# Mutations in a minibinder against a Microbacteriaceae cohesin domain-containing protein

The target was a cohesin domain-containing protein from Microbacteriaceae.

Target sequence: MYGVPVDIDLSFLLDRRLESVSFGQFQLQLRFDERVRLSIESVYRIDKAGSVLVYDETPAGAADVVALLSMNVTNAYRLSKDAIRIEFGDSRALEAVDDSVQYESFQIWNGDAIIVV

Starting minibinder: DRFVLRAYRGDERVAIVILEGREMRRFLVATGEEANKDDYDWILTVTIGPDGNPVAQLDIRPKPPPQ

All structures and effects here are computational, so a prediction, not an assay, decided how each mutant fared.

## V46N

Computed binding went down with V46N. In the starting design, V46 on the binder's fifth strand formed a backbone hydrogen bond with target V21 and rested against target V66 and L69. The mutant could not be placed reliably on the target. Asparagine is close to valine in size, but its amide needs hydrogen-bond partners, which those hydrophobic side chains probably could not supply.

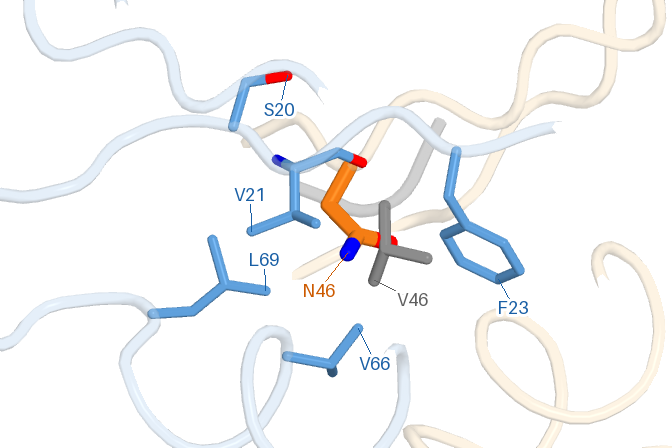
V46N laid onto the parent's pose, with the old side chain in gray, the new one in orange and target S20, V21, F23, V66 and L69 in blue. Throughout, dashed lines are the polar contacts of just the one model drawn; the text counts only contacts that most of the models share.

## R9V

R9V made a poorer predicted binder. R9, on the binder's first strand, had hydrogen-bonded to the backbone of target A67 and L69 and lain against target M71 and R92. Valine has neither the reach nor the side-chain donors to do this, and no dependable complex emerged. In this parent, the arginine may have helped to hold the binder in position.

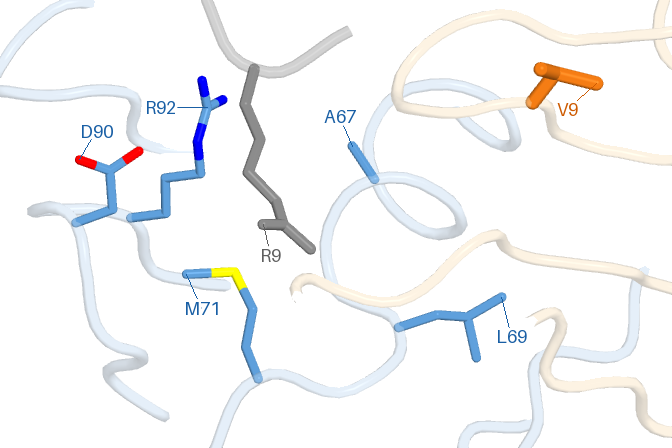
R9V laid onto the parent's pose, near target A67, L69, M71, D90 and R92.

## L5Q, T47D and I48F

Together, L5Q, T47D and I48F were expected to hurt binding. L5, on the first strand, had nestled among target F23, A62, A63 and V66, while T47 and I48 on the fifth met target S20 and L69, respectively. The mutant's placement was uncertain. Polarity in a hydrophobic patch, a new charge or a bulkier ring could each have been responsible.

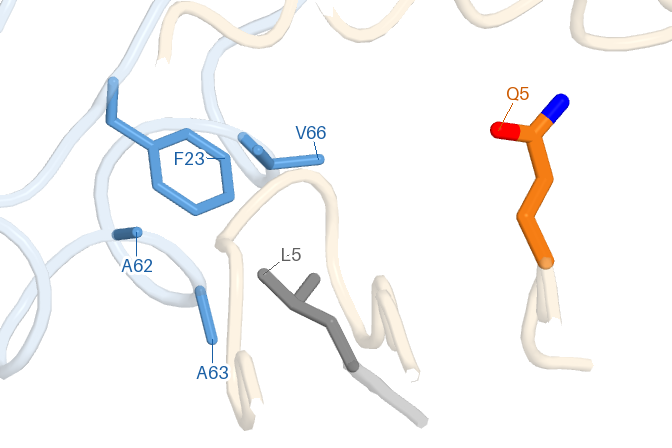
L5Q laid onto the parent's pose, with target F23, A62, A63 and V66.

## R6N, A7Y and V46Q

The mutant carrying R6N, A7Y and V46Q was also a poorer predicted binder. On the first strand, R6 had only grazed target A63, whereas A7 had sat against target V66 and A67. The model found no convincing arrangement for the mutant. Tyrosine may have crowded the alanine's space, and glutamine again put an amide at position 46, but the effects could not be separated.

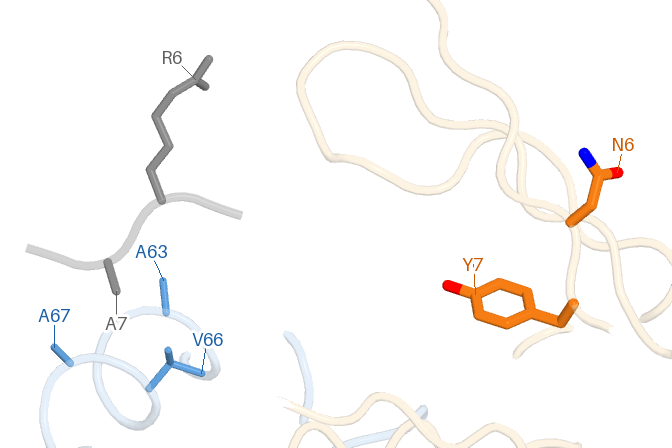
A7Y and R6N laid onto the parent's pose, beside target A63, V66 and A67.

## Y8E

Y8E left computed binding about level. Y8, on the first strand, had brushed target A67 and R92, and glutamate made no lasting contact. The binder shifted, so that its L5 left target F23, A63 and V66 while its W42 reached target Q25. The tyrosine therefore seemed dispensable, but the starting design remained the parent.

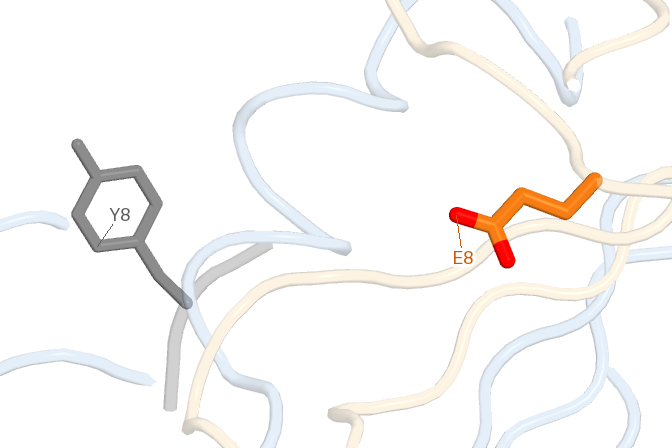
Y8E with the old binder laid onto the new pose, and no target residue close enough to be drawn.

## R9S, E23R and Q57E

Computed binding went up with R9S, E23R and Q57E, and this mutant became the parent. S9 kept none of the arginine's contacts. R23, on the third strand, just reached target A60, and position 57, on the sixth, had no consistent contact before or after.

The binder settled differently: its L5 left target F23, A63 and V66, its F3 moved onto A63 and V66, and its L19 met A62. This repacking may explain the gain, although no single mutation could be credited. Unlike in R9V, the loss of R9 was tolerated here, so its importance apparently depended on the replacement or on the accompanying changes.

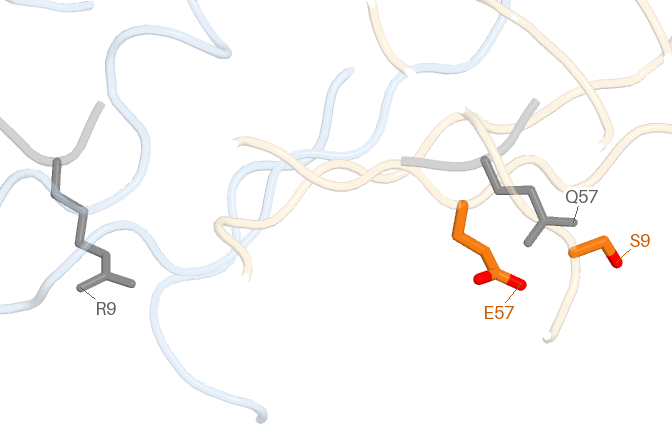
R9S and Q57E with the old binder laid onto the new pose, and no target residue near enough to be drawn.

## F3K, R22K and M24Q

Combining F3K, R22K and M24Q lowered computed binding. In the new parent, F3 on the first strand covered target A63, V66 and A67. R22, in a loop, hydrogen-bonded to the backbone of target V54 and leaned on target Y55, and M24 on the third strand touched target F23. The mutant had no trustworthy placement. Two hydrophobic side chains had become charged or polar, and lysine lacks arginine's flat, multi-donor tip; any of these changes might have mattered.

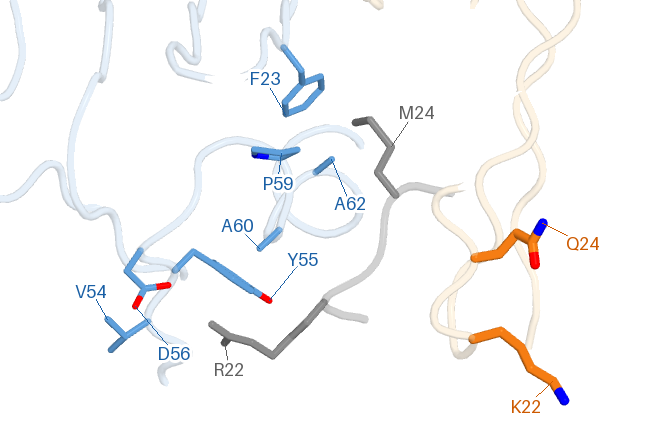
R22K and M24Q laid onto the parent's pose, with target F23, V54, Y55, D56, P59, A60 and A62.

## D1Q, L44M and V46F

D1Q, L44M and V46F together gave a poorer predicted binder. The binder's N-terminal D1 had formed a salt bridge with target R92 and touched target A67, despite lying near the like-charged target D64. L44 and V46 had paired through their backbones with target F23 and V21. How the mutant would sit was unclear. Loss of the salt bridge and crowding by phenylalanine against target V66 and L69 were both plausible causes, though neither was isolated.

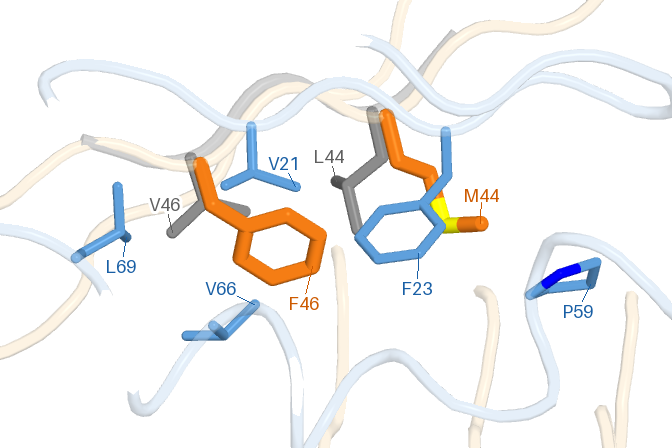
V46F and L44M with target V21, F23, P59, V66 and L69.

## K63F

K63F was expected to hurt binding. K63, in the binder's C-terminal loop, had hydrogen-bonded to target Q25, which phenylalanine only skimmed. New contacts formed between binder Y40 and target Q25 (a backbone hydrogen bond), binder V46 and target V21, and binder P54 and target V66, but they did not compensate. An aromatic ring may have been poorly suited to this polar spot.

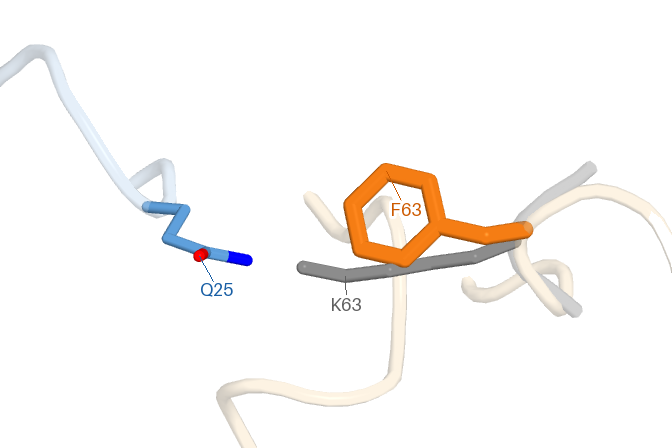
K63F beside target Q25.

## Y40H

With Y40H, computed binding fell. Y40, on the fifth strand, had made only glancing contact with target Q25, whereas H40 formed a backbone hydrogen bond to it. However, binder R22 no longer rested on target Y55, and binder W42 came away from target P59. That lost packing may have outweighed the new bond.

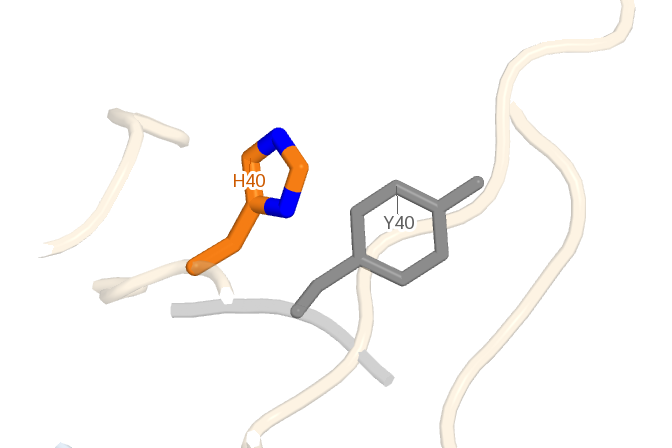
Y40H, with no target residue close enough to be drawn.

## D1F

D1F sent computed binding sharply down, and no reliable complex was obtained. Phenylalanine removed any repulsion from target D64, but it also removed the charge that had paired with target R92. The result suggested that the salt bridge was worth more than the repulsion cost, although the ring's bulk could also have interfered.

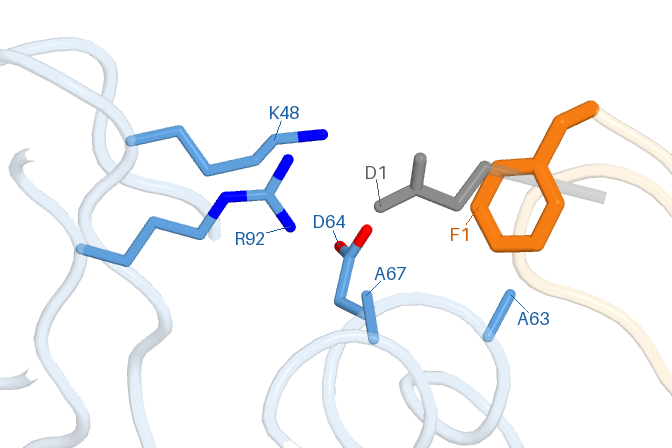
D1F with target K48, A63, D64, A67 and R92.

## P54W

The P54W mutant was a poorer predicted binder. P54, on the sixth strand, had scarcely reached target V66. Tryptophan lay against both V66 and L69 of the target, and binder T47 gained a hydrogen bond to target S20. These added contacts did not explain the decline; losing proline's backbone constraint was one possible cause.

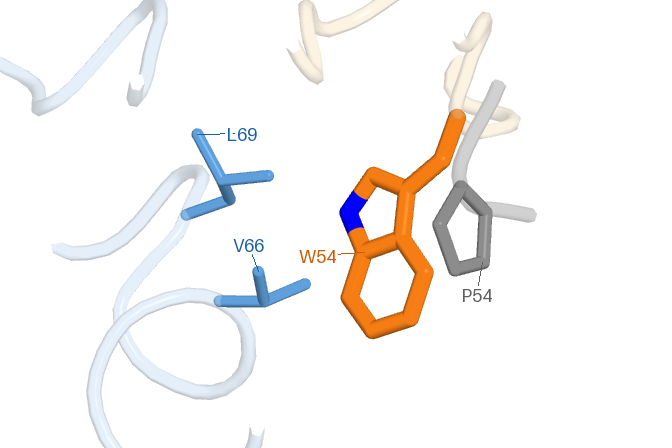
P54W next to target V66 and L69.

## M24F

Computed binding dropped with M24F. The methionine had touched target F23, but phenylalanine met target P59 instead, and binder L19 lost its contact with target A62. Both side chains are hydrophobic, so shape was the likelier issue: a flexible methionine may have fitted where a rigid ring disturbed its neighbors.

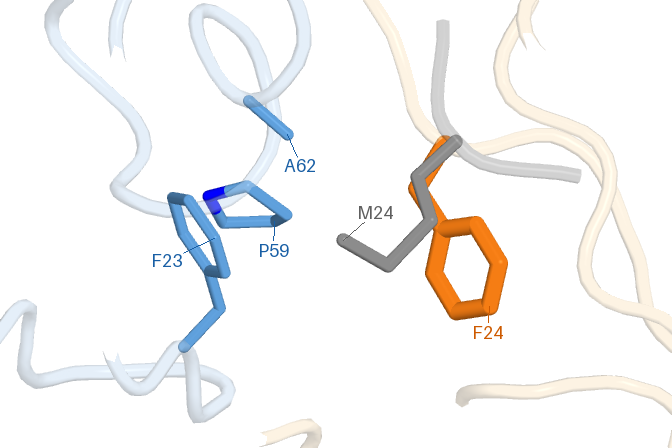
M24F among target F23, P59 and A62.

## R23K

R23K was expected to hurt binding, although it preserved the positive charge. Both residues at this binder position only brushed target A60, and binder P54 gained a contact with target V66. The contacts offered no clear reason for the preference for arginine.

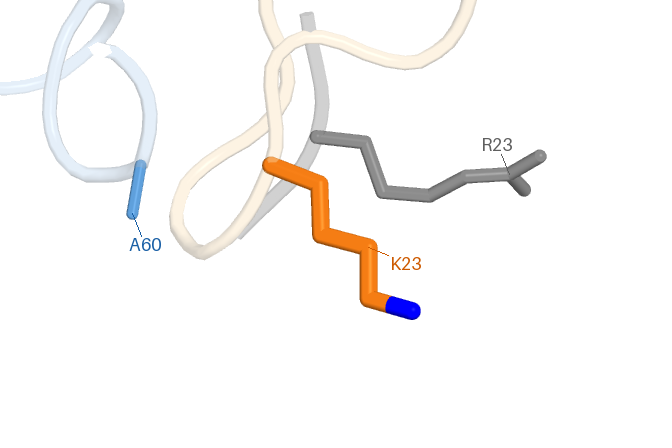
R23K near target A60.

## R13L

R13L produced a far better predicted binder and became the parent. Neither arginine nor leucine at this second-strand position made persistent contact with the target, so the interface did not account for the gain. An effect on the binder's own fold or charge was possible. The only contact change was the loss of the hydrogen bond from binder K63 to target Q25, which suggested that losing this bond was not the whole explanation for K63F.

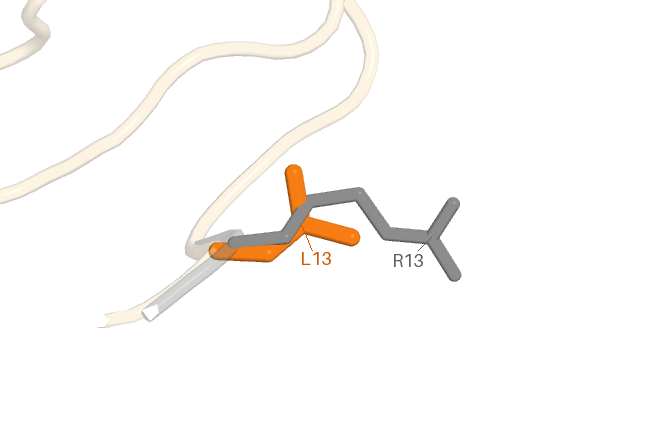
R13L, with no target residue within drawing range.

## R26I

R26I was expected to help binding and was carried forward. Position 26, on the third strand, had no regular contact with the target before or after, but binder K37 now rested on target P59. Isoleucine is β-branched and favors strands, so it may have steadied the binder's sheet and acted indirectly.

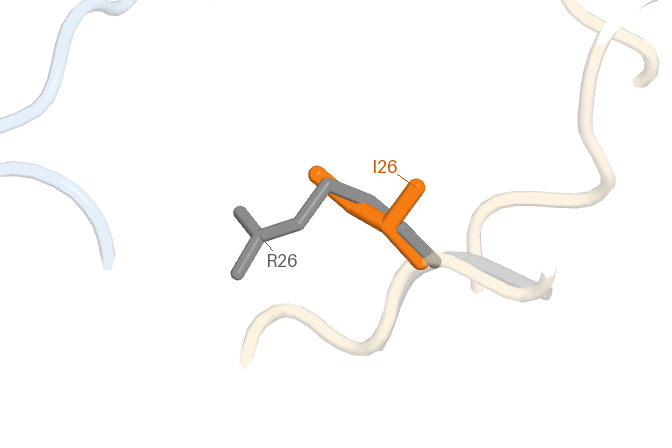
R26I, with no target residue near enough to be drawn.

## L44W

Computed binding went down steeply with L44W. Tryptophan kept the backbone hydrogen bond to target F23 and added side-chain packing against target F23 and A62. Binder V46 and P54 also gained contacts, with target V21 and V66, respectively. However, binder M24 lost target F23, and binder D1 came off target A63 and A67. The large indole may have displaced a neighbor and upset the fit along the target's helix.

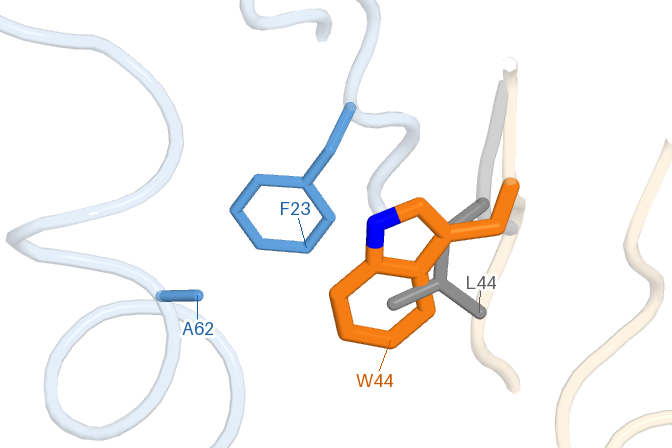
L44W against target F23 and A62.

## F3L

F3L made little difference to computed binding, and the parent was retained. Leucine kept the contact with target V66 but not those with A63 and A67. Binder D1 also drew away from those alanines and from the like-charged target D64. A smaller hydrophobic residue thus seemed sufficient at position 3, perhaps because reduced repulsion offset the lost packing.

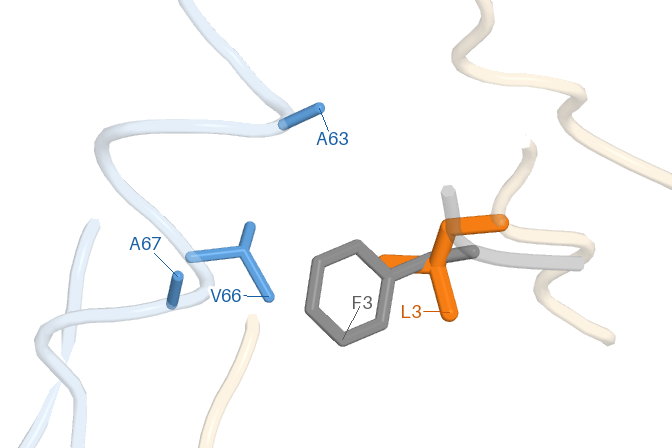
F3L with target A63, V66 and A67.

## Final design

The best design carried R9S, R13L, E23R, R26I and Q57E. It was a far better predicted binder than the starting design, and its interface was modelled with confidence.

Final sequence: DRFVLRAYSGDELVAIVILEGRRMRIFLVATGEEANKDDYDWILTVTIGPDGNPVAELDIRPKPPPQ

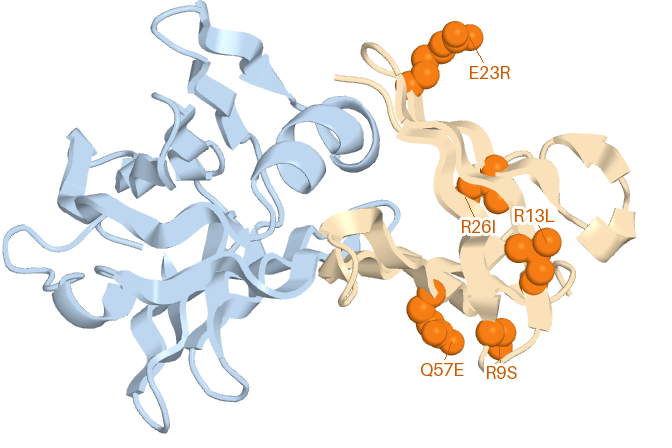
The whole final complex, with the target in pale blue, the binder in pale orange and side chains that differ from the start as orange spheres.

## What the predictions favor for this target

The predictions favored a binder strand paired with the target's strand, through backbone hydrogen bonds from binder L44 and V46 to target F23 and V21. Beside these, binder T45 hydrogen-bonded to target S22, T47 touched S20 and I48 met L69. Position 46 appeared to need a compact hydrophobic side chain facing target V66 and L69, and leucine was preferred to tryptophan at 44.

Hydrophobic cover of the target's helical face completed the core. Binder L19 and either phenylalanine or leucine at 3 served the patch formed by target A62, A63, V66 and A67, while binder M24 and W42 lay against target F23 and P59. At the margins, the favored design kept an acidic D1 for target R92, R22 for the backbone of target V54, and a hydrogen bond from W42 to target Q25.

The changes to avoid were a polar side chain at binder position 46 and aromatic replacements at 1, 24, 44, 54 and 63, even where these added contacts. The two single mutations that raised computed binding both exchanged an arginine for an aliphatic residue on a strand, outside the contact surface, so the predictions also favored attention to the scaffold behind the interface.